# Side-chain replacements in a nanobody against an AraC-type domain protein

Target sequence: MRWDELRGSREDRPTLMIKKLIRFLGCVVQIHKFAAADREGCFHTHPAWALRVVLWGGYVEETGCGRWRVWFPGRIGIVRPSYEHRIAGLMNGKSSWSLWVRGPKVAPIKLRGY

Starting nanobody (VHH): DVQLVESGGGLVQPGGSLRLSCAYSGSTSNILLMDWYRQAPGKERELVAGILFKQSPSADSTNYADSVKGRFTISRDSAKNTVYLQMNSLKPEDTAVYYCNALVFGGFRPYAYWGQGTQVTVSS

Co-folded model of the target and the binder:
């Protein structure tokens, strides 16, 4: 599989791999592979509203205010652009796969601690 | 299944210290994180502290409720299958039943397991 974007808070490998599947009216349906946890204290926001659906694996996110939220297969959620988080851990140390439906870009991505 | 047994509760004077233990057993290889919760009479159960298990215990992440930061420390000893809550500078408002919770992820969805609780009473 060819990846369209590789992103990361780590120097040694990508933490997120993105494949774009469908583009319609500024919205993009994507596959996200989380391959590693973000470094401690490295948070980001999002450029758009998005819907996330965990397909396989799972992860623990840390919100900008320090709370943990657990994402597992079948969990669905909406992400607003101002939502600040990082991937704090991957379940069983294994990659987590999500469907990501990104809306039109409306905000810059903000990075903290990178 | 995972079984949790709390211990270490008791009566202590304000300013004193206690260490709670939570021994976990059973199918423990899939524990994702463990938390301490507490419930005072007439109040809802609240998160006190959590520990997110990493492949090495030295890499574990921890979090704390604001009301206990700087006074309480969560830790684990993986060789003893035990999570600890060190409680220092105890106050009467810390009086509660303290519960250990384990979130286990073995394949498809997480499952939570609870201990029976241990009473902590802070009083003169």

The target is an AraC-type arabinose-binding/dimerisation domain-containing protein, or possibly one domain of it. The site is largely hydrophobic: target V60, W68, V70 and A88 lie in strands, with F72 and M91 in loops. The starting binder covers this surface with its complementarity-determining regions (CDRs), while its framework residues S61 and N63 reach target E40 and W68, respectively. Numbering is sequential along each chain and follows no antibody scheme.

All structures and outcomes here are computed predictions, untested by experiment. Each round makes replacements in the best binder so far, called the reference.

## Round 1. Positions 52, 103, 105 and 110

The replacements are L to G at position 52 in CDR2 and, in CDR3, L to G at 103, F to E at 105 and P to S at 110. Binder L52 rests on target V60, W68 and A88, while the others touch V70, M91 and F72, respectively. After these changes, the binder shows a large predicted loss in affinity relative to the starting design. No reliable pose emerges, probably because so much nonpolar surface disappears at once.

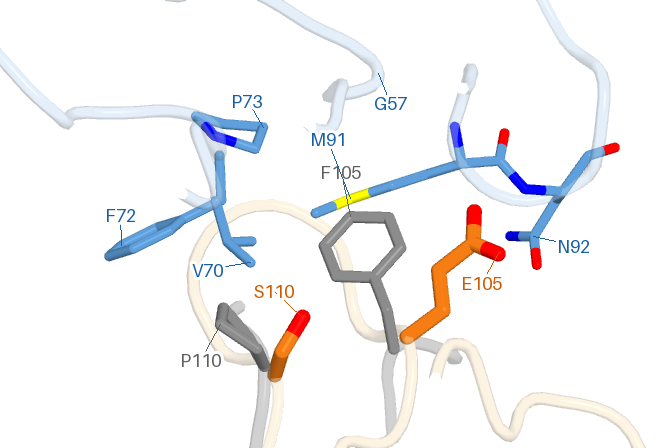
P to S at 110 and F to E at 105 are overlaid on the reference pose near target V70, F72 and M91, with old side chains gray, new ones orange and target residues blue. In every panel, a dashed line is a polar contact in that particular model; only those that persist from model to model count as bonds in the text.

## Round 2. Positions 55 and 56

CDR2 receives Q to R at position 55 and S to N at 56, where neither original residue holds a lasting target contact. This sequence is predicted to bind more tightly and becomes the reference. R55 hydrogen-bonds to the backbone of target N92, while N56 stays free. Binder D35 and S61 also gain hydrogen bonds to target W68 and R86, respectively. Arginine's reach may help, although neither replacement is tested alone.

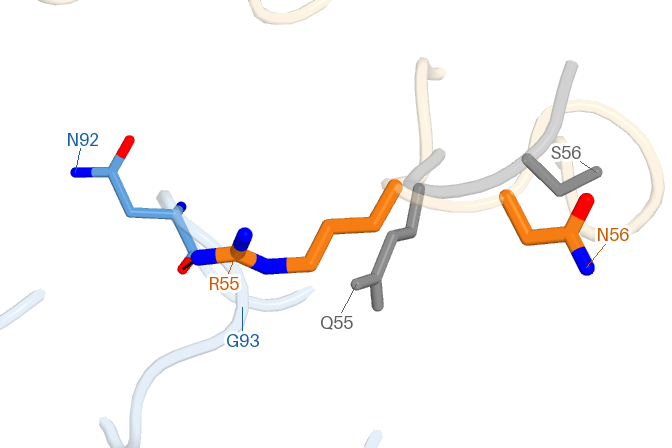
Q to R at 55 and S to N at 56 appear with target N92 and G93.

## Round 3. Positions 51 and 110

I to T at position 51 alters a CDR2 residue that grazes target W68, and P to R at 110 alters one lying against F72. The modelled variant seems to bind much less strongly than the reference. Both new residues keep those contacts, and binder F108 meets target P73, but binder D35 loses its hydrogen bond to W68 and R109 leaves F72. Removing the rigid proline may reshape CDR3, though the threonine could also contribute.

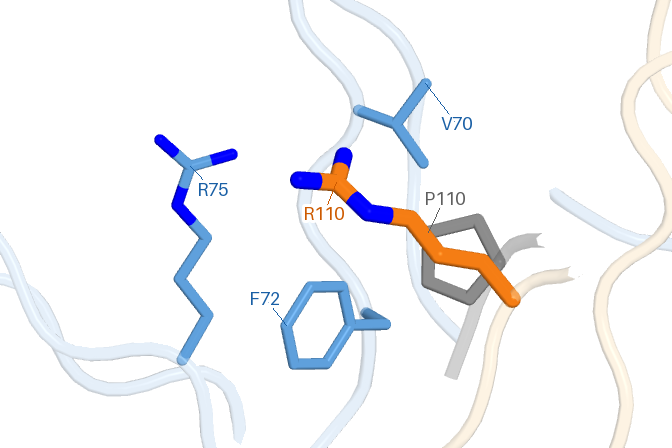
P to R at 110 appears with target V70, F72 and R75.

## Round 4. Position 35

D to W at position 35 replaces the CDR1 residue that hydrogen-bonds to target W68. The prediction is that binding is sharply down, and the binder can no longer be placed with confidence. Tryptophan cannot accept a hydrogen bond as aspartate does, and its bulk probably crowds the interface.

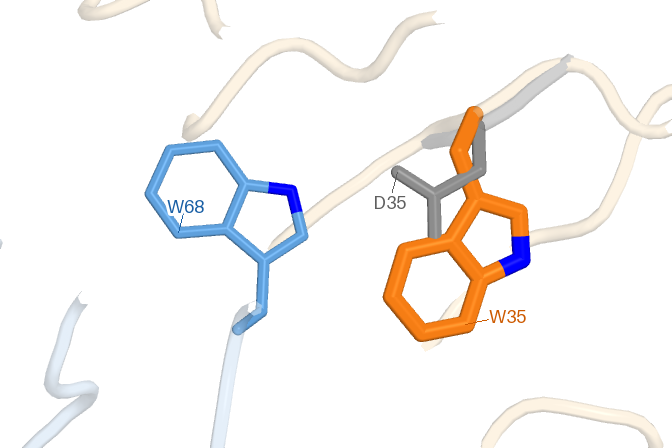
D to W at 35 is overlaid on the reference pose beside target W68.

## Round 5. Positions 105 and 110

F to Y at position 105 accompanies P to R at 110. In the reference, both original residues touch target F72, and F105 also touches M91. Against that reference, the pair likely loses heavily on predicted binding. The new residues keep these partners and binder F108 gains target P73. However, the hydrogen bonds from binder D35 to W68 and S61 to R86 disappear, as does the contact of R109 with F72. The resemblance to round 3 casts suspicion on the shared arginine.

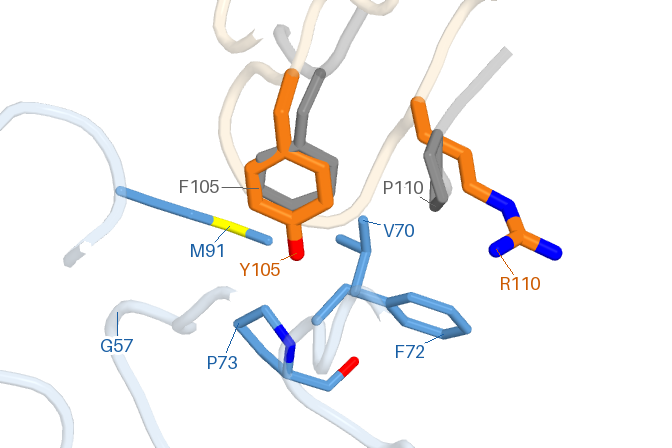
F to Y at 105 and P to R at 110 appear with target V70, F72, P73 and M91.

## Round 6. Positions 51 and 52

I to V at position 51 and L to V at 52 shorten adjacent CDR2 side chains. I51 only brushes target W68, whereas L52 sits against V60, W68 and A88. In computed binding, the advantage goes to the reference by a wide margin. The variant has no dependable pose, perhaps because valine cannot span the patch that L52 covers, although the two changes are not separated.

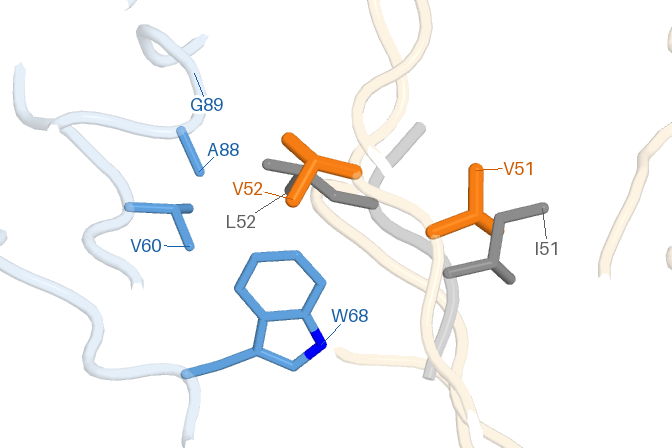
L to V at 52 and I to V at 51 appear with target V60, W68 and A88.

## Round 7. Position 105

F to Y at position 105, now alone, adds a hydroxyl to the ring touching target F72 and M91. After this replacement, the binder shows a predicted gain in affinity, and Y105 is carried forward. The ring keeps its partners, while binder P110 gains target V70 and binder R109 leaves F72. No hydrogen bond to the hydroxyl is evident, so the benefit may come from how the loop settles. The comparison also implicates P to R at 110 in the loss of round 5.

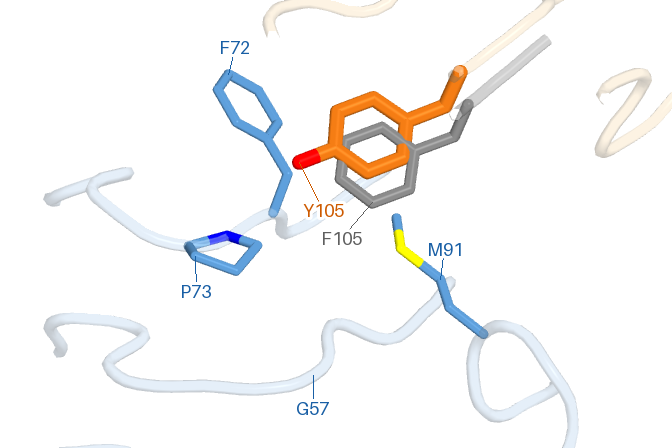
F to Y at 105 appears with target F72, P73 and M91.

## Round 8. Position 105

Y to V at position 105 puts a small branched side chain where the ring meets target F72 and M91. The valine-containing sequence is predicted to bind far more loosely. V105 retains only M91, and binder P110 loses target V70. Binder L32 gains contact with V60 and N63 hydrogen-bonds to W68, but these do not compensate. Valine is probably too short to bridge F72 and M91.

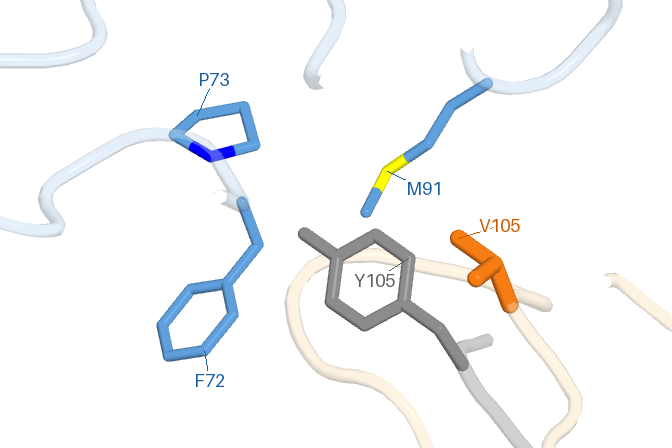
Y to V at 105 appears with target F72, P73 and M91.

## Round 9. Positions 35, 52, 54 and 110

This round combines D to V at position 35, L to Y at 52, K to M at 54 and P to F at 110. Binder D35 and K54 hydrogen-bond to target W68 and the A88 backbone, respectively; L52 covers V60, W68 and A88, and P110 covers V70 and F72. The variant appears, as modelled, to bind far less strongly than the reference. Its placement is uncertain, plausibly because polar groups vanish while bulky rings enter close-fitting positions.

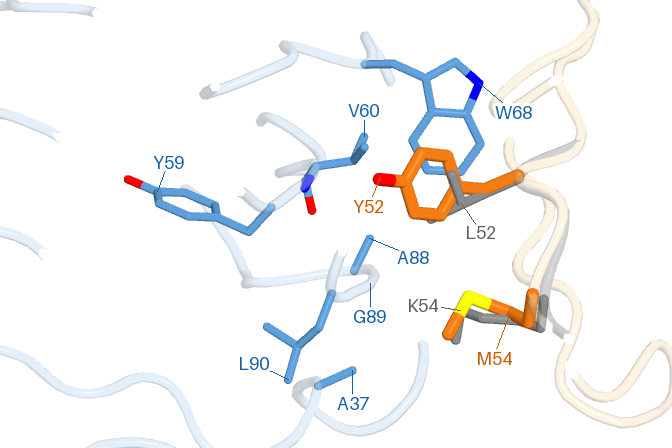
L to Y at 52 and K to M at 54 are overlaid on the reference pose near target V60, W68 and A88.

## Round 10. Positions 51, 52, 55 and 103

The replacements are I to F at position 51, L to Y at 52, R to Y at 55 and L to G at 103. In the current reference, I51 and R55 only skim target W68 and N92, L52 occupies its patch beside V60, and L103 touches V70. The computed call is that binding is steeply down. No convincing complex forms. Added rings may overfill the CDR2 face while glycine strips packing from CDR3.

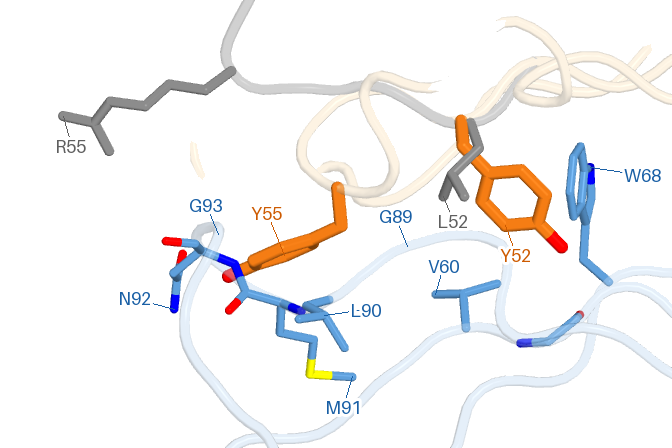
L to Y at 52 and R to Y at 55 are overlaid on the reference pose near target V60, W68, M91 and N92.

## Round 11. Positions 35 and 50

D to P at position 35 and G to P at 50 both lie near target W68, which accepts only a glancing touch from G50 of CDR2 but hydrogen-bonds to D35. Against the reference, this pair likely loses badly on modelled binding. The pose is unresolved. Proline restricts the backbone and lacks an amide hydrogen, so either replacement could distort the nanobody itself.

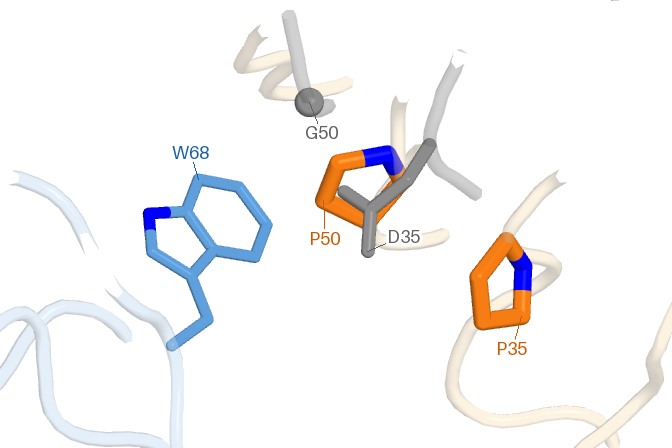
G to P at 50 and D to P at 35 appear with target W68.

## Round 12. Position 105

Y to R at position 105 exchanges the ring against target F72 and M91 for a flexible, charged chain. Predicted binding strongly favors the reference over the variant. Like valine, arginine keeps M91 but loses F72, and binder P110 again leaves target V70, although binder R109 returns to F72. Length alone thus seems a poor substitute for an aromatic face.

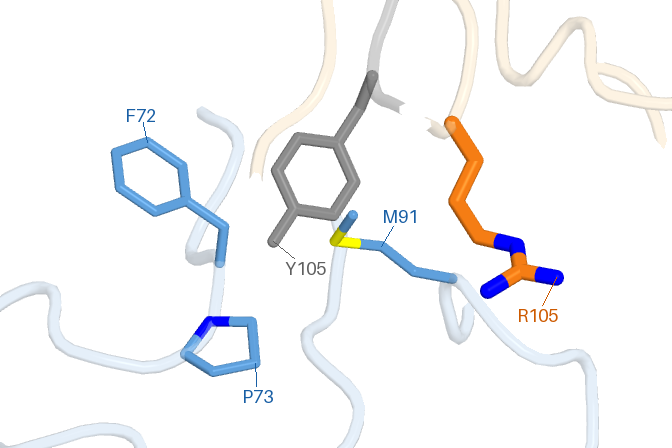
Y to R at 105 appears with target F72, P73 and M91.

## Round 13. Position 110

P to I at position 110 changes the CDR3 residue resting on target V70 and F72. After this replacement, the binder shows a large drop in expected affinity. Isoleucine touches the same residues, and binder F108 gains target P73, so the contacts do not explain the loss. As with arginine here, the missing feature may be proline's constraint on the backbone.

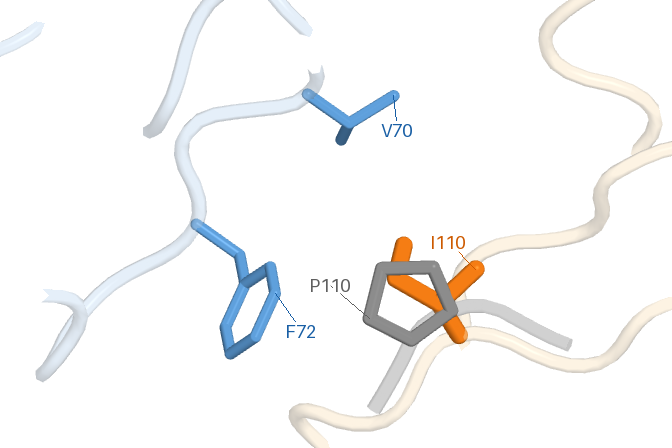
P to I at 110 appears with target V70 and F72.

## Round 14. Position 54

K to R at position 54 alters the CDR2 residue that hydrogen-bonds to the backbone of target A88. The resulting sequence is predicted to bind more loosely than the reference. The hydrogen bond survives, but R54 lies close to target R86, and repulsion between their positive charges is a plausible cause.

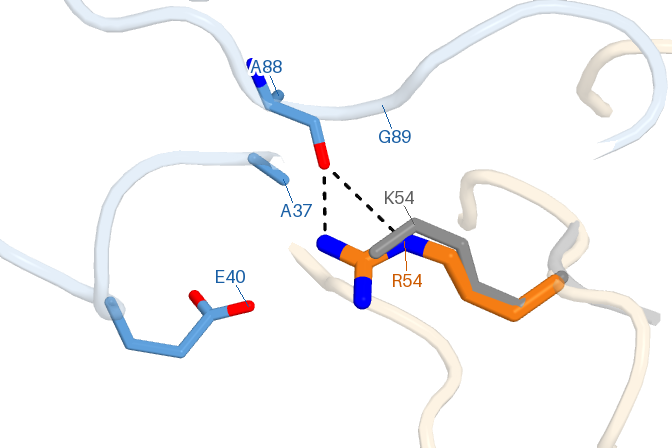
K to R at 54 appears with target A37, E40, A88 and G89.

## Round 15. Positions 33, 35, 52 and 108

The variant carries L to T at position 33, D to E at 35, L to Y at 52 and F to Y at 108. Binder L33, D35 and L52 all engage target W68, while F108 in CDR3 lightly touches F72. In the prediction, it seems to bind much less strongly than the reference. It adopts no trustworthy pose, possibly because the surroundings of W68 change on several sides together.

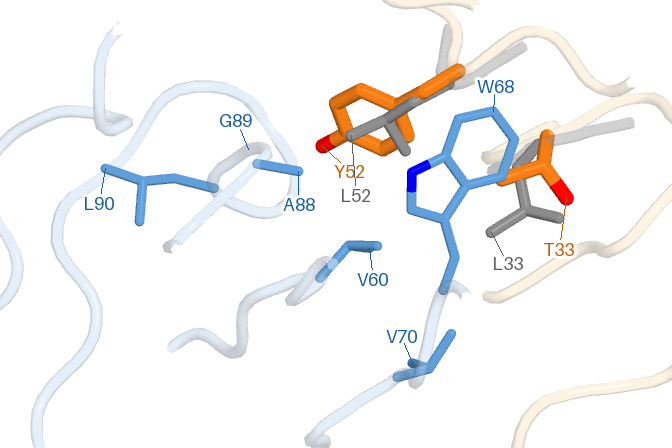
L to Y at 52 and L to T at 33 appear with target V60, W68, V70 and A88.

## Round 16. Positions 33 and 52

L to V at position 33 and L to E at 52 replace leucines that flank target W68, the latter also touching V60 and A88. The call for this pair is that predicted binding falls far. No pose is well supported. Burying glutamate on a nonpolar patch is probably costly, and the shorter valine may add to the loss.

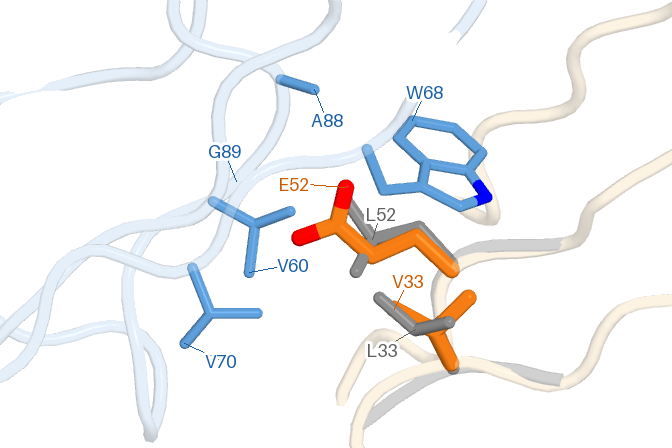
L to E at 52 and L to V at 33 are overlaid on the reference pose near target V60, W68, V70 and A88.

## Round 17. Positions 33, 57, 103 and 106

The replacements are L to F at position 33, P to G at 57, L to V at 103 and G to A at 106. L33 touches target W68 and L103 touches V70, while P57 in CDR2 and G106 in CDR3 have no persistent partner. Against the reference, this set likely wins on predicted binding, and all four are retained.

F33 spreads across target V60, W68 and V70, V103 only grazes V70, and G57 and A106 remain unengaged. Binder L32 and S61 gain packing against V60 and W68, respectively, and R55 hydrogen-bonds to the target M91 backbone. The phenyl ring may fill the hydrophobic surface better, but its contribution is not isolated.

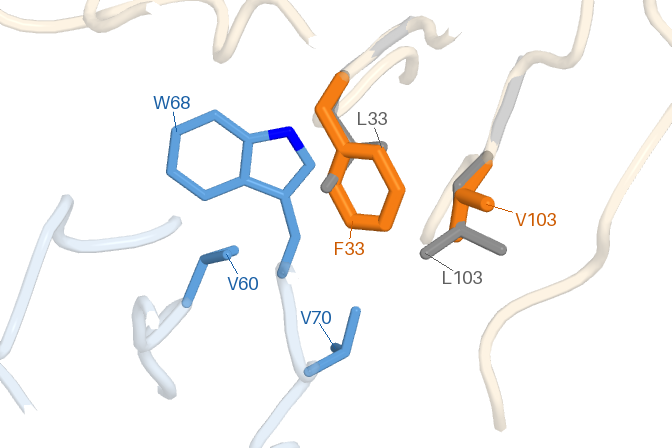
L to F at 33 and L to V at 103 appear with target V60, W68 and V70.

## Round 18. Position 108

F to G at position 108 removes a CDR3 side chain in marginal contact with target F72. On computed binding, the reference holds a large advantage. G108 still skims F72, but binder L32, S61 and N63 lose their packing against target V60, W68 and G66, respectively. These distant effects suggest that phenylalanine supports the loop's shape, or that glycine makes it too flexible.

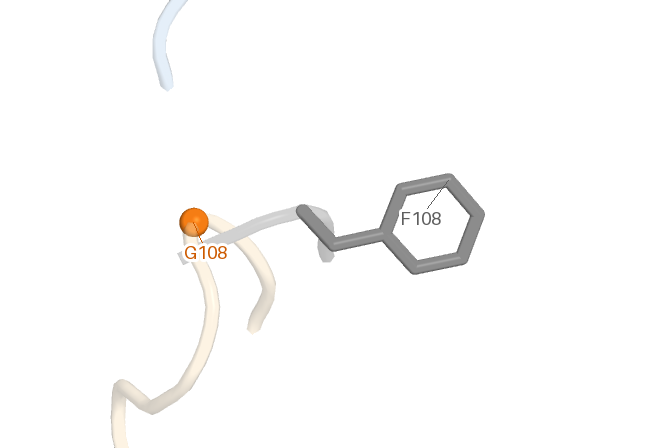
F to G at 108 is shown, with no target residue near enough to draw.

## The final design

The best design is that of round 17, with predicted binding far better than at the start. It carries F33, R55, N56, G57, V103, Y105 and A106, accumulated in rounds 2, 7 and 17.

Final sequence: DVQLVESGGGLVQPGGSLRLSCAYSGSTSNILFMDWYRQAPGKERELVAGILFKRNGSADSTNYADSVKGRFTISRDSAKNTVYLQMNSLKPEDTAVYYCNAVVYAGFRPYAYWGQGTQVTVSS

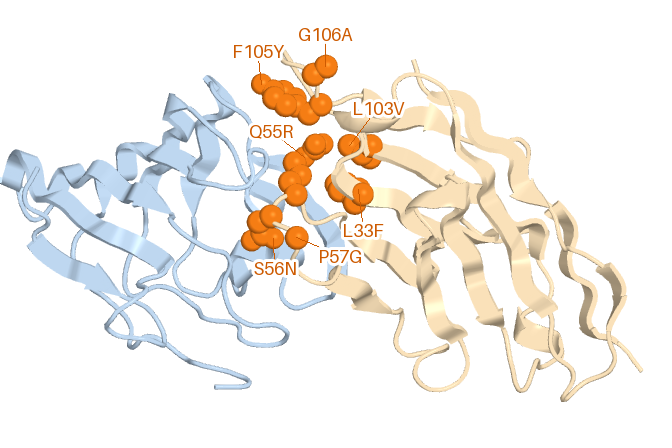
The final complex shows the target in pale blue and the binder in pale orange, with side chains that differ from the start as orange spheres.

## What the predictions favor

The predictions favor close-fitting hydrophobic cover over target V60, W68, V70 and A88, supplied by binder L32, F33 and L52. Every variant replacing L52, whether with a smaller, aromatic or charged residue, loses a reliable pose, although each also carries other changes. Around target F72 and M91, the preference is for an aromatic ring at binder position 105, tyrosine ahead of phenylalanine, together with proline at 110.

Polar contacts border this core in the final model. Binder D35 hydrogen-bonds to target W68, K54 forms a salt bridge with E40 and bonds to the A88 backbone, and R55 reaches the M91 backbone. From the binder framework, S61 hydrogen-bonds to target E40 and R86, and N63 to E62 and the G66 backbone.

The predictions argue against a bulky residue at binder position 35, arginine at 54 beside target R86, and valine or arginine at 105. They also discourage replacing P110 or reducing F108 to glycine, since both residues appear to matter beyond their direct contacts.